# Side-chain swaps in an antibody Fv modelled against a Lacticaseibacillus prebacteriocin

The helical site on this Lacticaseibacillus prebacteriocin posed a mixed chemical problem. Aromatic and small nonpolar side chains lay among acidic and basic ones, so a binder had to cover hydrophobic surface while accommodating charges of both signs. All structures and effects on binding were computational judgements from a structure prediction model, and none was measured.

Target sequence: MKKQETQLFEAIDVAYADPEIAKQDDLRKLLFTSAQHLQNGDPYQMVAVKLKNSISRYVALHQLDAPDALNKLYMKIGPMDDRDWGLTQIFR

Starting Fv: VH: QITLKESGPTLVKPTQTLTLTCTFSGFSLDDNPGTDSWIRQPPGKALEWLALIRPFGSSANNPSLKSRLTVTKDTSKNQVVLTMTNMDPVDTATYYCARIEKGGYLLYWGQGTLVTVSS VL: DIQMTQSPSSLSTSVGDRVTITCRASQGISDFLAWYQQKPGKAPKLLIYEASKLQSGVASRFSGSGSGTDFTFTISSLQPEDVATYFCQQYRTAPLTFGQGTKLEIK

The predicted pose of the binder on its target:
């Protein structure tokens, strides 16, 4: 598993286990499905883009009711859909 | 019908490493990813959370036990494994594995296994 | 770490009585609180999650309330089979922490 894939798995793992996110069945399903796509070999950049877009839509629709852990996940995966994020991780 | 069962040594000498295995029956860890945890209870005392392992392999340990704890998950064997180094008589307790539901409460528990640490 | 302080430490009362056990968190935990029943030699059994939600298969005489730092567990009418030790547990943040327990007995 690539380093970037491992980091995306870990970010999803932490968010999935968050008690606020765990209350929202649609968010749990989104995160679980995203992790399954990684396990099935989907490119991590594609998974990150789709997940980021889904989070943006959720936050736009739910505003103040969106779990803080979801915003934290969004911020963490933001650079992962970009080649430069991967290079930054390698050369730090 | 989920069943969890702890297995491992019941008597350990001080300084030895304890390895406990939680075996799941009635469902497959591959088909039912979740967060699993280890908890202990010294005789007559409160429960103490030890560690958890999340569905995709990341873990968290109780900081009071520092780096003594390692938790791994082997979905092909349907097992979660706890390793605890440098055992001491104060670590004598019943050790439980459990499945965490919805971010933190413990819905399914194993029966527990008493581990005695003595010279 | 979030400390959970439970009171009373023990309680002896009569069948049919209302039982109240309290749990206080050292800092706010919203509603991320669970209540467990433990009988001698057995693993804990989940009764209440999210402070007030009754777990499936648990008798309706058990209830919970509270949010933030102060939580209450109630048995509306004590039954003989309710003799056990009861624990609260917070799951707002790791490390997960438990109350010291309340041993419930019948007079």
């Amino acid at each position: 598993m690539k380093k970037q894939e491992t980091q995306l798995f870990e970010a999803i793992d932490v968010a999935y286990a968050d008690p606020e996110i765990a209350k929202q069945d649609d968010l749990r399903k989104l995160l679980f499905t995203s992790a399954q796509h990684l396990q099935n070999g989907d490119p991590y950049q594609m998974v990150a883009v789709k997940l980021k877009n889904s989070i943006s839509r959720y936050v736009a629709l739910h505003q103040l009711d969106a779990p803080d852990a979801l915003n934290k996940l969004y911020m963490k995966i933001g650079p992962m859909d970009d080649r430069d994020w991967g290079l930054t991780q390698i050369f730090r | 019908q989920i069943t969890l069962k702890e297995s491992g040594p019941t008597l350990v000498k001080p300084t030895q490493t304890l390895t406990l295995t939680c075996t799941f029956s009635g469902f497959s860890l591959d088909d039912n990813p979740g967060t699993d945890s280890w908890i202990r209870q010294p005789p007559g005392k409160a429960l103490e959370w030890l560690a958890l392992i999340r569905p995709f392999g990341s873990s968290a340990n109780n900081p009071s036990l520092k780096s003594r704890l390692t938790v791994t998950k082997d979905t092909s064997k349907n097992q979660v494994v706890l390793t605890m180094t440098n055992m001491d008589p104060v670590d004598t307790a019943t050790y439980y594995c459990a499945r965490i539901e919805k971010g933190g409460y413990l819905l399914y528990w194993g029966q527990g296994t008493l581990v005695t640490v003595s010279s | 770490d979030i400390q959970m302080t439970q009171s009373p430490s023990s309680l002896s009362t009569s069948v049919g009585d209302r039982v109240t056990i309290t749990c206080r968190a050292s800092q706010g935990i919203s509603d991320f609180l669970a209540w467990y029943q433990q009988k001698p030699g057995k693993a804990p059994k989940l009764l209440i999650y999210e402070a007030s939600k009754l777990q499936s298969g648990v008798a309706s005489r058990f209830s919970g309330s509270g949010s933030g730092t102060d939580f209450t567990f109630t048995i509306s009418s004590l039954q003989p089979e309710d003799v056990a030790t009861y624990f609260c547990q917070q799951y707002r943040t790791a490390p997960l922490t438990f109350g010291q327990g309340t041993k419930l007995e019948i007079k």

Residues were numbered sequentially along each chain, without an antibody numbering scheme, and binder residues carry the prefix VH or VL. In the starting model, CDR-H1 and CDR-H2 faced the target around D13, Y16 and F32, CDR-H3 lay near target R28, and the VL loops met target P19, E20 and K23. Each design was built on and compared with the baseline, meaning the best design up to that point.

(1) In the VL F32S variant, the predicted interaction with the target was greatly weakened. The CDR-L1 phenylalanine had rested against target P19, E20 and K23, and with serine in its place the complex could not be modelled reliably. An aromatic ring can cover a proline and the methylene groups of charged side chains, and the small, polar serine probably left that surface bare. The starting Fv remained the baseline.

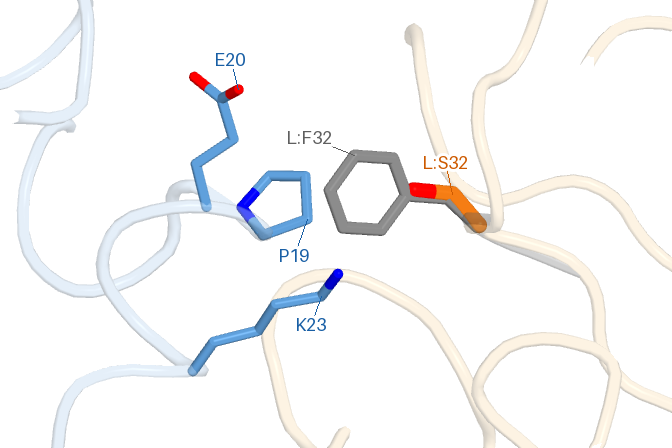
VL F32S is overlaid on the baseline pose near target P19, E20 and K23, with the old side chain gray, the new one orange and target residues blue. In every panel, a dashed line is a polar contact in that particular model; the text counts only contacts that most of the models share.

(2) Variant VH F56K/K102W showed a large loss in predicted affinity. VH F56 in CDR-H2 had contacted target F9, D13, F32, A35 and Q39, with a backbone hydrogen bond to D13, while VH K102 in CDR-H3 had sat near the like charge of target R28. No dependable binding geometry emerged. Placing a charge on a largely nonpolar patch was a plausible cause, although this design could not separate the swaps. Neither was kept.

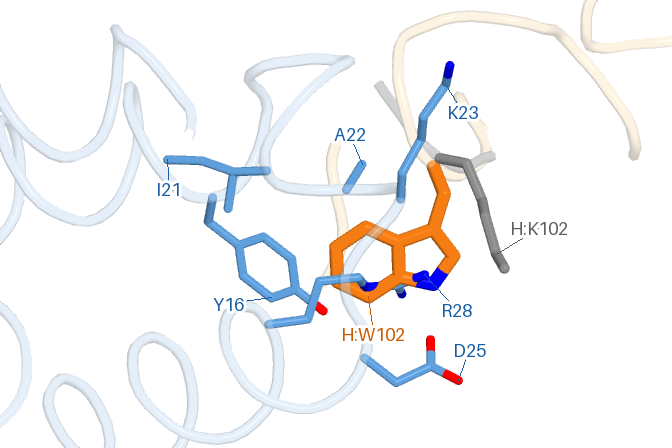
VH K102W is overlaid on the baseline pose near target A22, K23, D25 and R28.

(3) It appeared that VH P33F/P55K left computed affinity much lower. VH P33 in CDR-H1 had touched target F32, but the phenylalanine found no lasting contact. In CDR-H2, VH K55 retained the proline's contact with target Y16 and also reached target F32. The contacts alone hardly explained so large a loss. Proline restricts the backbone, so either swap may have disturbed the shape of its loop. Both prolines were retained.

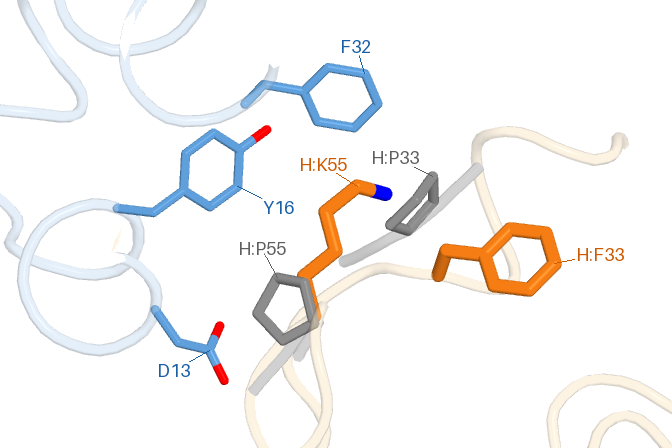
VH P33F/P55K is shown with target D13, Y16 and F32.

(4) With VH F56K alone, the modelled interaction was severely weakened, and the Fv had no well-defined position on the target. This swap was therefore sufficient for a loss like that in design 2, leaving the effect of VH K102W unknown. Lysine might in principle have paired with target D13, but it apparently could not replace a broad ring lying against target F9, F32 and A35. The swap was discarded.

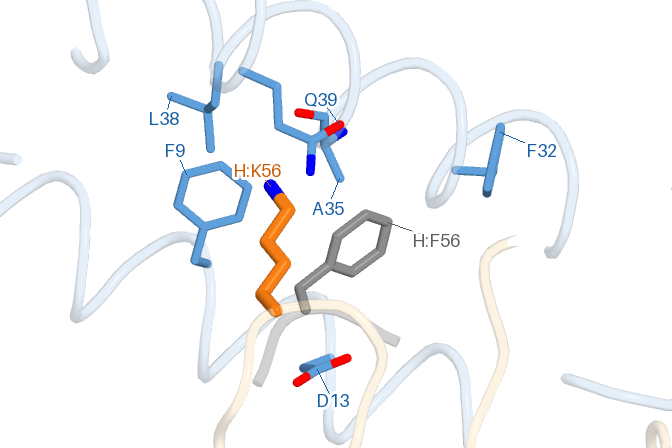
VH F56K is overlaid on the baseline pose near target F9, D13, F32, A35 and Q39.

(5) Variant VH R54K/VL Y91V gave a large computed loss in affinity. VH R54 in CDR-H2 had lain along target D13, V14 and A17, and VL Y91 in CDR-L3 had covered target P19. The new model was too uncertain for contacts to be assigned. Lysine preserved the charge but lacked the flat guanidinium group, and valine lacked the reach of tyrosine, so packing could have suffered at either position. The baseline stood.

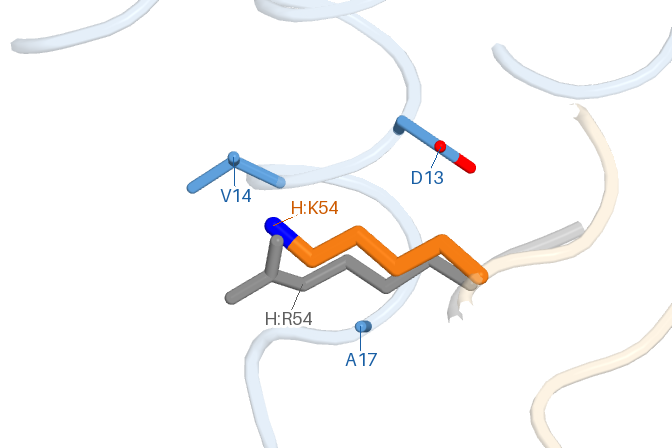
VH R54K is overlaid on the baseline pose near target D13, V14 and A17.

(6) The prediction suggested that VH P33T/R54E left affinity far lower. The original residues had met target F32 and the target D13, V14 and A17 patch, respectively, whereas the variant adopted no convincing orientation. Glutamate would have brought a negative charge close to target D13, making repulsion a reasonable inference, but removal of the proline may also have contributed. Neither swap was carried forward.

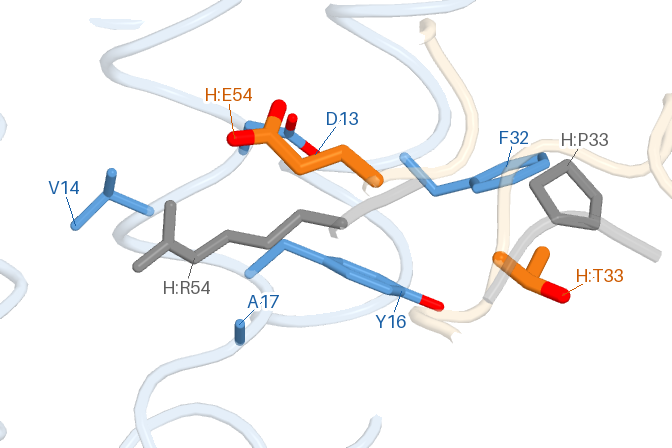
VH P33T/R54E is overlaid on the baseline pose near target D13, V14, Y16, A17 and F32.

(7) In the VL Y91I variant, predicted binding was greatly weakened. The tyrosine had leaned on target P19, and with isoleucine no trustworthy complex was obtained. Aromatic faces stack well against proline rings, and a branched aliphatic side chain seemed a poor substitute despite being hydrophobic. The valine in design 5 may have had the same shortcoming. VL Y91 was retained.

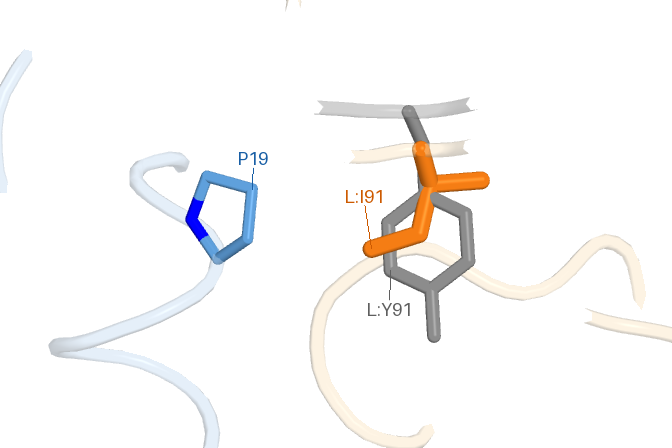
VL Y91I is shown with target P19.

(8) For variant VH K102N/VL D31Q, the calculation returned a loss in affinity. The asparagine removed a positive charge from beside target R28 but only grazed that residue and target P19 and A22. In CDR-L1, the salt bridge from VL D31 to target K23 gave way to a marginal glutamine contact. Losing the ion pair may have outweighed any relief of repulsion, although neither swap was tested alone. The baseline was unchanged.

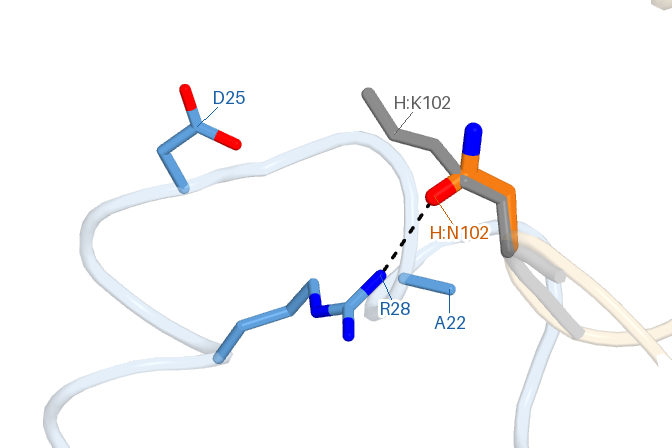
VH K102N is shown with target A22, D25 and R28.

(9) It appeared that VH N32R/K102R left predicted affinity higher. VH position 32 in CDR-H1 had no persistent target contact before or after. VH R102 remained near the like charge of target R28, but it now packed against that residue, formed a salt bridge with target D25 and hydrogen-bonded to the backbone of target A22. VH P33 also gained contact with target Y16. The longer reach and multiple hydrogen-bond donors of arginine at VH 102 offered a plausible explanation, but the swaps were not separated. Both entered the new baseline.

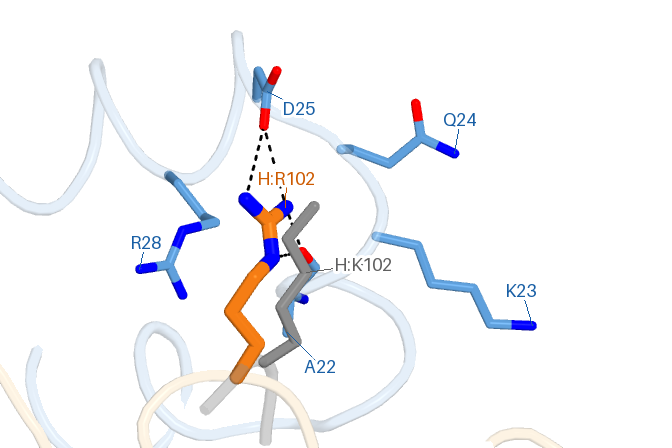
VH K102R is shown with target A22, D25 and R28.

(10) In the VL A94P variant, the modelled interaction was essentially preserved. Neither alanine nor proline at this CDR-L3 position engaged the target consistently, and the loop seemed to tolerate the added backbone constraint. With no clear advantage, the swap was not adopted.

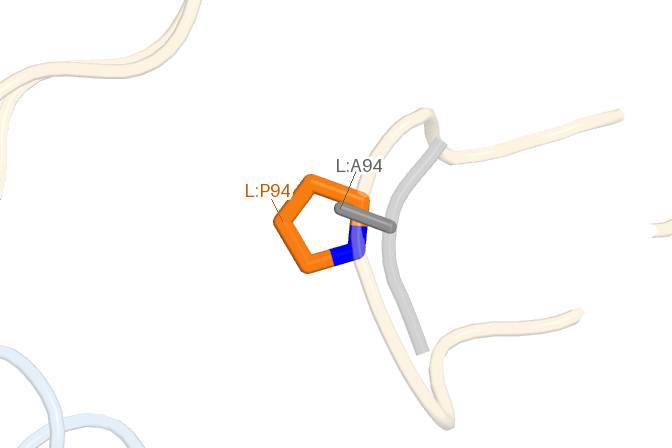
VL A94P is shown, with no target residue near enough to be drawn.

(11) Variant VH P33K/VL E50W showed a loss in computed affinity. VH P33 had contacted both Y16 and F32 of the target, whereas lysine touched only F32. In CDR-L2, tryptophan lay against target K23 as the glutamate had, but without a complementary charge. Reduced coverage of the aromatic pair or a less acidic setting for target K23 could have accounted for the result. Both swaps were dropped.

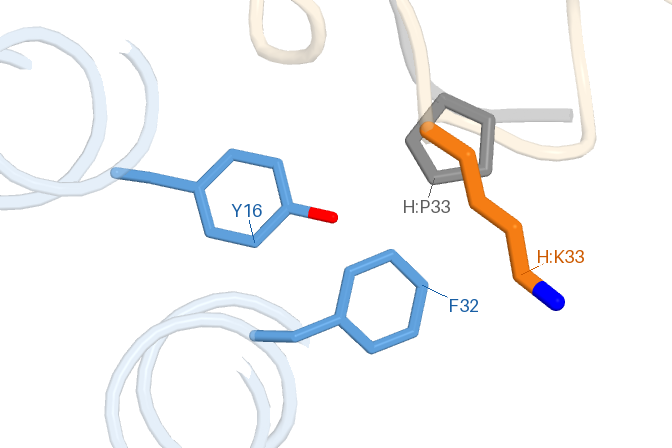
VH P33K is shown with target Y16 and F32.

(12) The model indicated that VH S58D/VL D31N left affinity far lower. VH S58 in CDR-H2 had hydrogen-bonded to target D13 through both backbone and side chain, and VL D31 had paired with target K23. The variant could not be placed with any certainty. Aspartate at VH 58 would have set one carboxylate against another, while asparagine at VL 31 removed the charge needed for a salt bridge. Either could have been costly, and neither was kept.

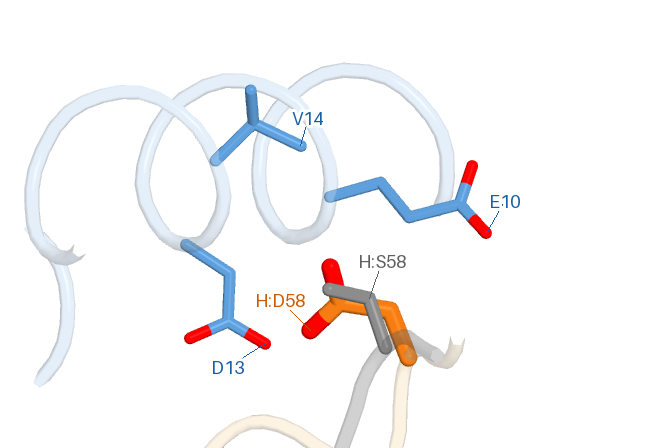
VH S58D is overlaid on the baseline pose near target E10, D13 and V14.

(13) In the VL R92A variant, the predicted interaction was weakened. In the baseline, this CDR-L3 arginine formed a salt bridge with target E20, whereas alanine merely brushed target P19. Because the swap was made alone, the loss could be assigned to this position, most likely through removal of the ion pair. The arginine stayed.

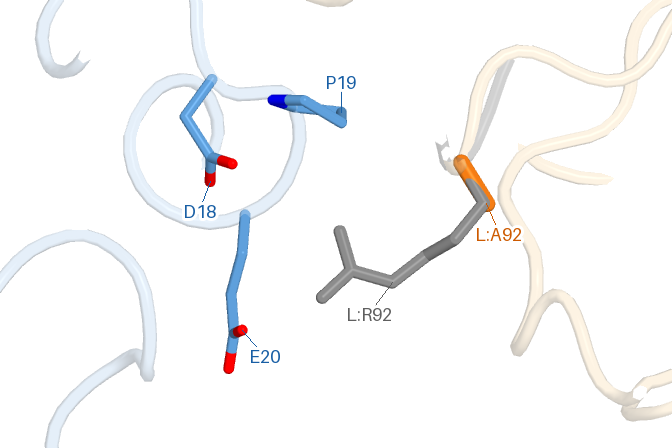
VL R92A is shown with target D18, P19 and E20.

(14) Variant VH P33I/P55Y registered a loss in modelled affinity. Isoleucine maintained the contacts of VH P33 with target Y16 and F32, while tyrosine at VH 55 met target F32 instead of Y16. VH F56 also picked up a contact with target Q39. The contacts offered no clear explanation, but, as in design 3, the prolines may have supported loop conformations that larger residues did not. The baseline was retained.

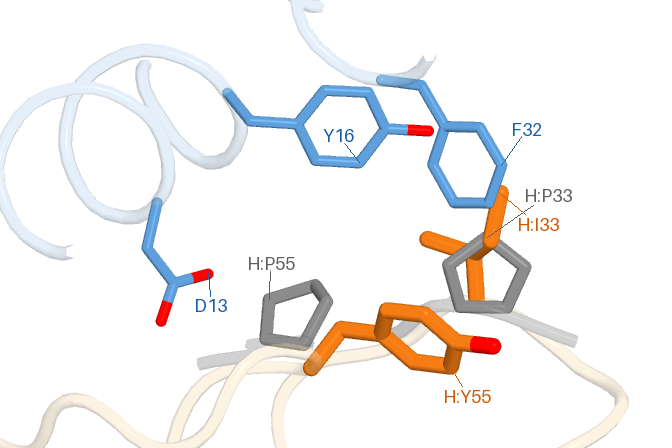
VH P33I/P55Y is shown with target D13, Y16 and F32.

(15) It seemed that VH I100A left computed affinity higher. Neither residue at this CDR-H3 position made sustained contact with the target, but the neighbouring VH E101 gained a backbone hydrogen bond to target R28. The benefit was presumably indirect, with the smaller side chain allowing the loop to settle more favorably against the target. The swap joined VH N32R/K102R in the baseline.

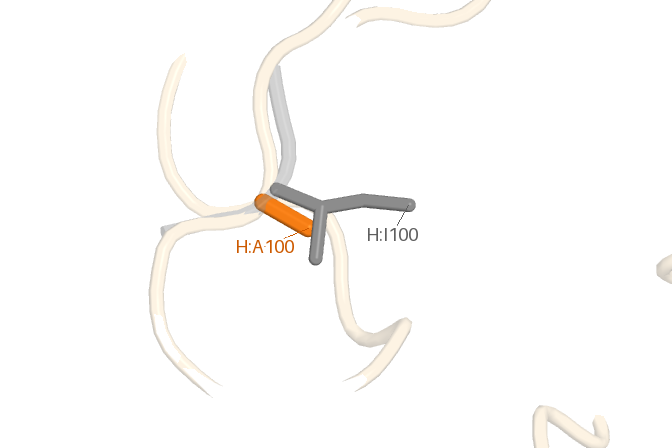
VH I100A is shown, with no target residue near enough to be drawn.

(16) In the VH F56G variant, predicted binding was severely weakened. In this baseline the phenylalanine contacted target I12, D13, Y16, F32 and A35, and its backbone hydrogen-bonded to D13. With glycine, no reliable arrangement of the complex was found. Together with design 4, this suggested that the ring's packing itself mattered, since a large loss occurred even when no charge was introduced. The swap was rejected.

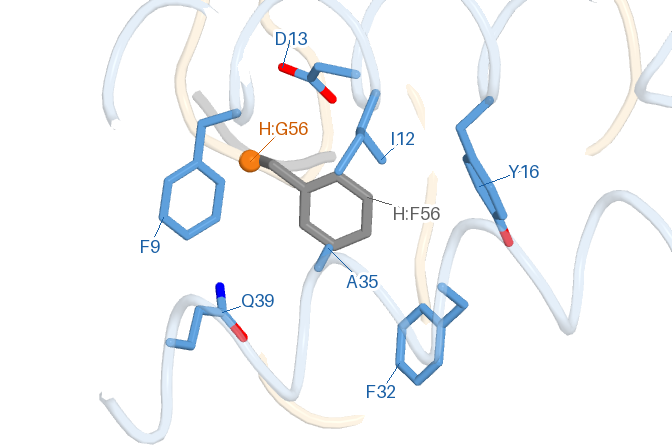
VH F56G is overlaid on the baseline pose near target I12, D13, Y16, F32 and A35.

(17) Variant VL D31E showed no appreciable change in predicted affinity. Glutamate kept the salt bridge to target K23, and further bridges appeared from VL E50 to target K23 and from VL R92 to target D18, without evident net benefit. Tolerance of either acid suggested that charge mattered more than length here, consistent with the losses in designs 8 and 12, although each of those included a second swap. VL D31 was retained.

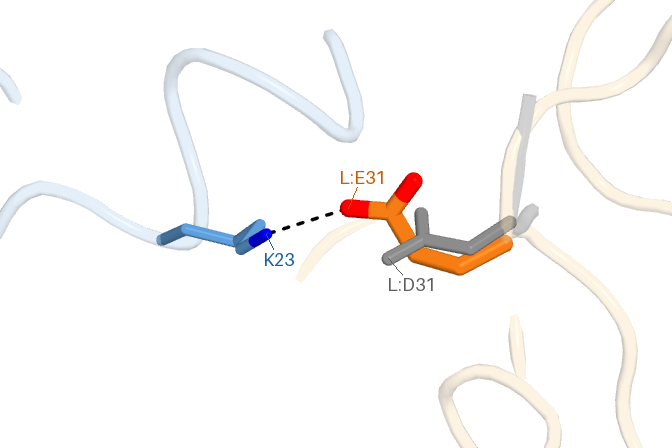
VL D31E is shown with target K23.

The best design overall was design 15, which carried VH N32R/I100A/K102R with an unchanged VL. It was predicted to bind far better than the starting Fv, and its interface was modelled with confidence.

Final Fv: VH: QITLKESGPTLVKPTQTLTLTCTFSGFSLDDRPGTDSWIRQPPGKALEWLALIRPFGSSANNPSLKSRLTVTKDTSKNQVVLTMTNMDPVDTATYYCARAERGGYLLYWGQGTLVTVSS VL: DIQMTQSPSSLSTSVGDRVTITCRASQGISDFLAWYQQKPGKAPKLLIYEASKLQSGVASRFSGSGSGTDFTFTISSLQPEDVATYFCQQYRTAPLTFGQGTKLEIK

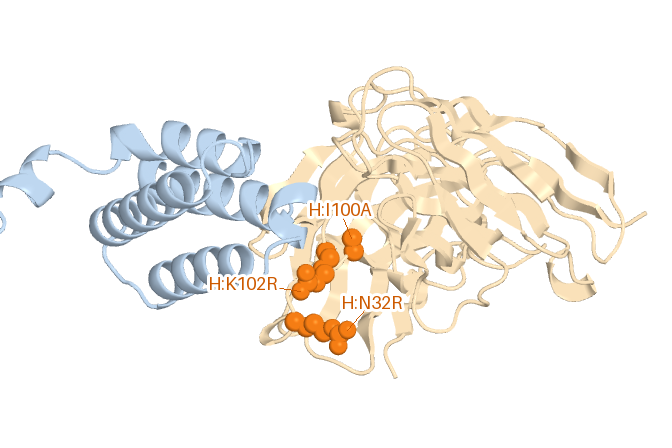
The whole final complex is shown with the target pale blue, the binder pale orange and the side chains that differ from the start as orange spheres.

Taken together, the predictions favored aromatic side chains at three positions: VH F56 on the patch around target I12, Y16, F32 and A35, and VL F32 and VL Y91 against target P19. Every replacement tried there, whether small, aliphatic or charged, brought a large predicted loss. Around target D13, they favored the original CDR-H2, with packing from VH R54, backbone hydrogen bonds from VH 56 to 58 and the hydroxyl of VH S58. Prolines at VH 33 and 55 were preferred beside target Y16 and F32, although they, like VH R54 and S58, were changed only in paired swaps.

At the charged parts of the site, the models favored an acid at VL 31 for target K23, arginine at VL 92 near target E20, and arginine at VH 102 for target A22 and D25. The VL R92 salt bridge did not appear in every model, and VH R102 was introduced only together with VH R32. A small residue at VH 100 helped without itself engaging the target. The predictions argued against removing the aromatic rings and, more tentatively, against placing acids near target D13, neutralizing the partners of target K23 or exchanging the loop prolines for bulkier residues.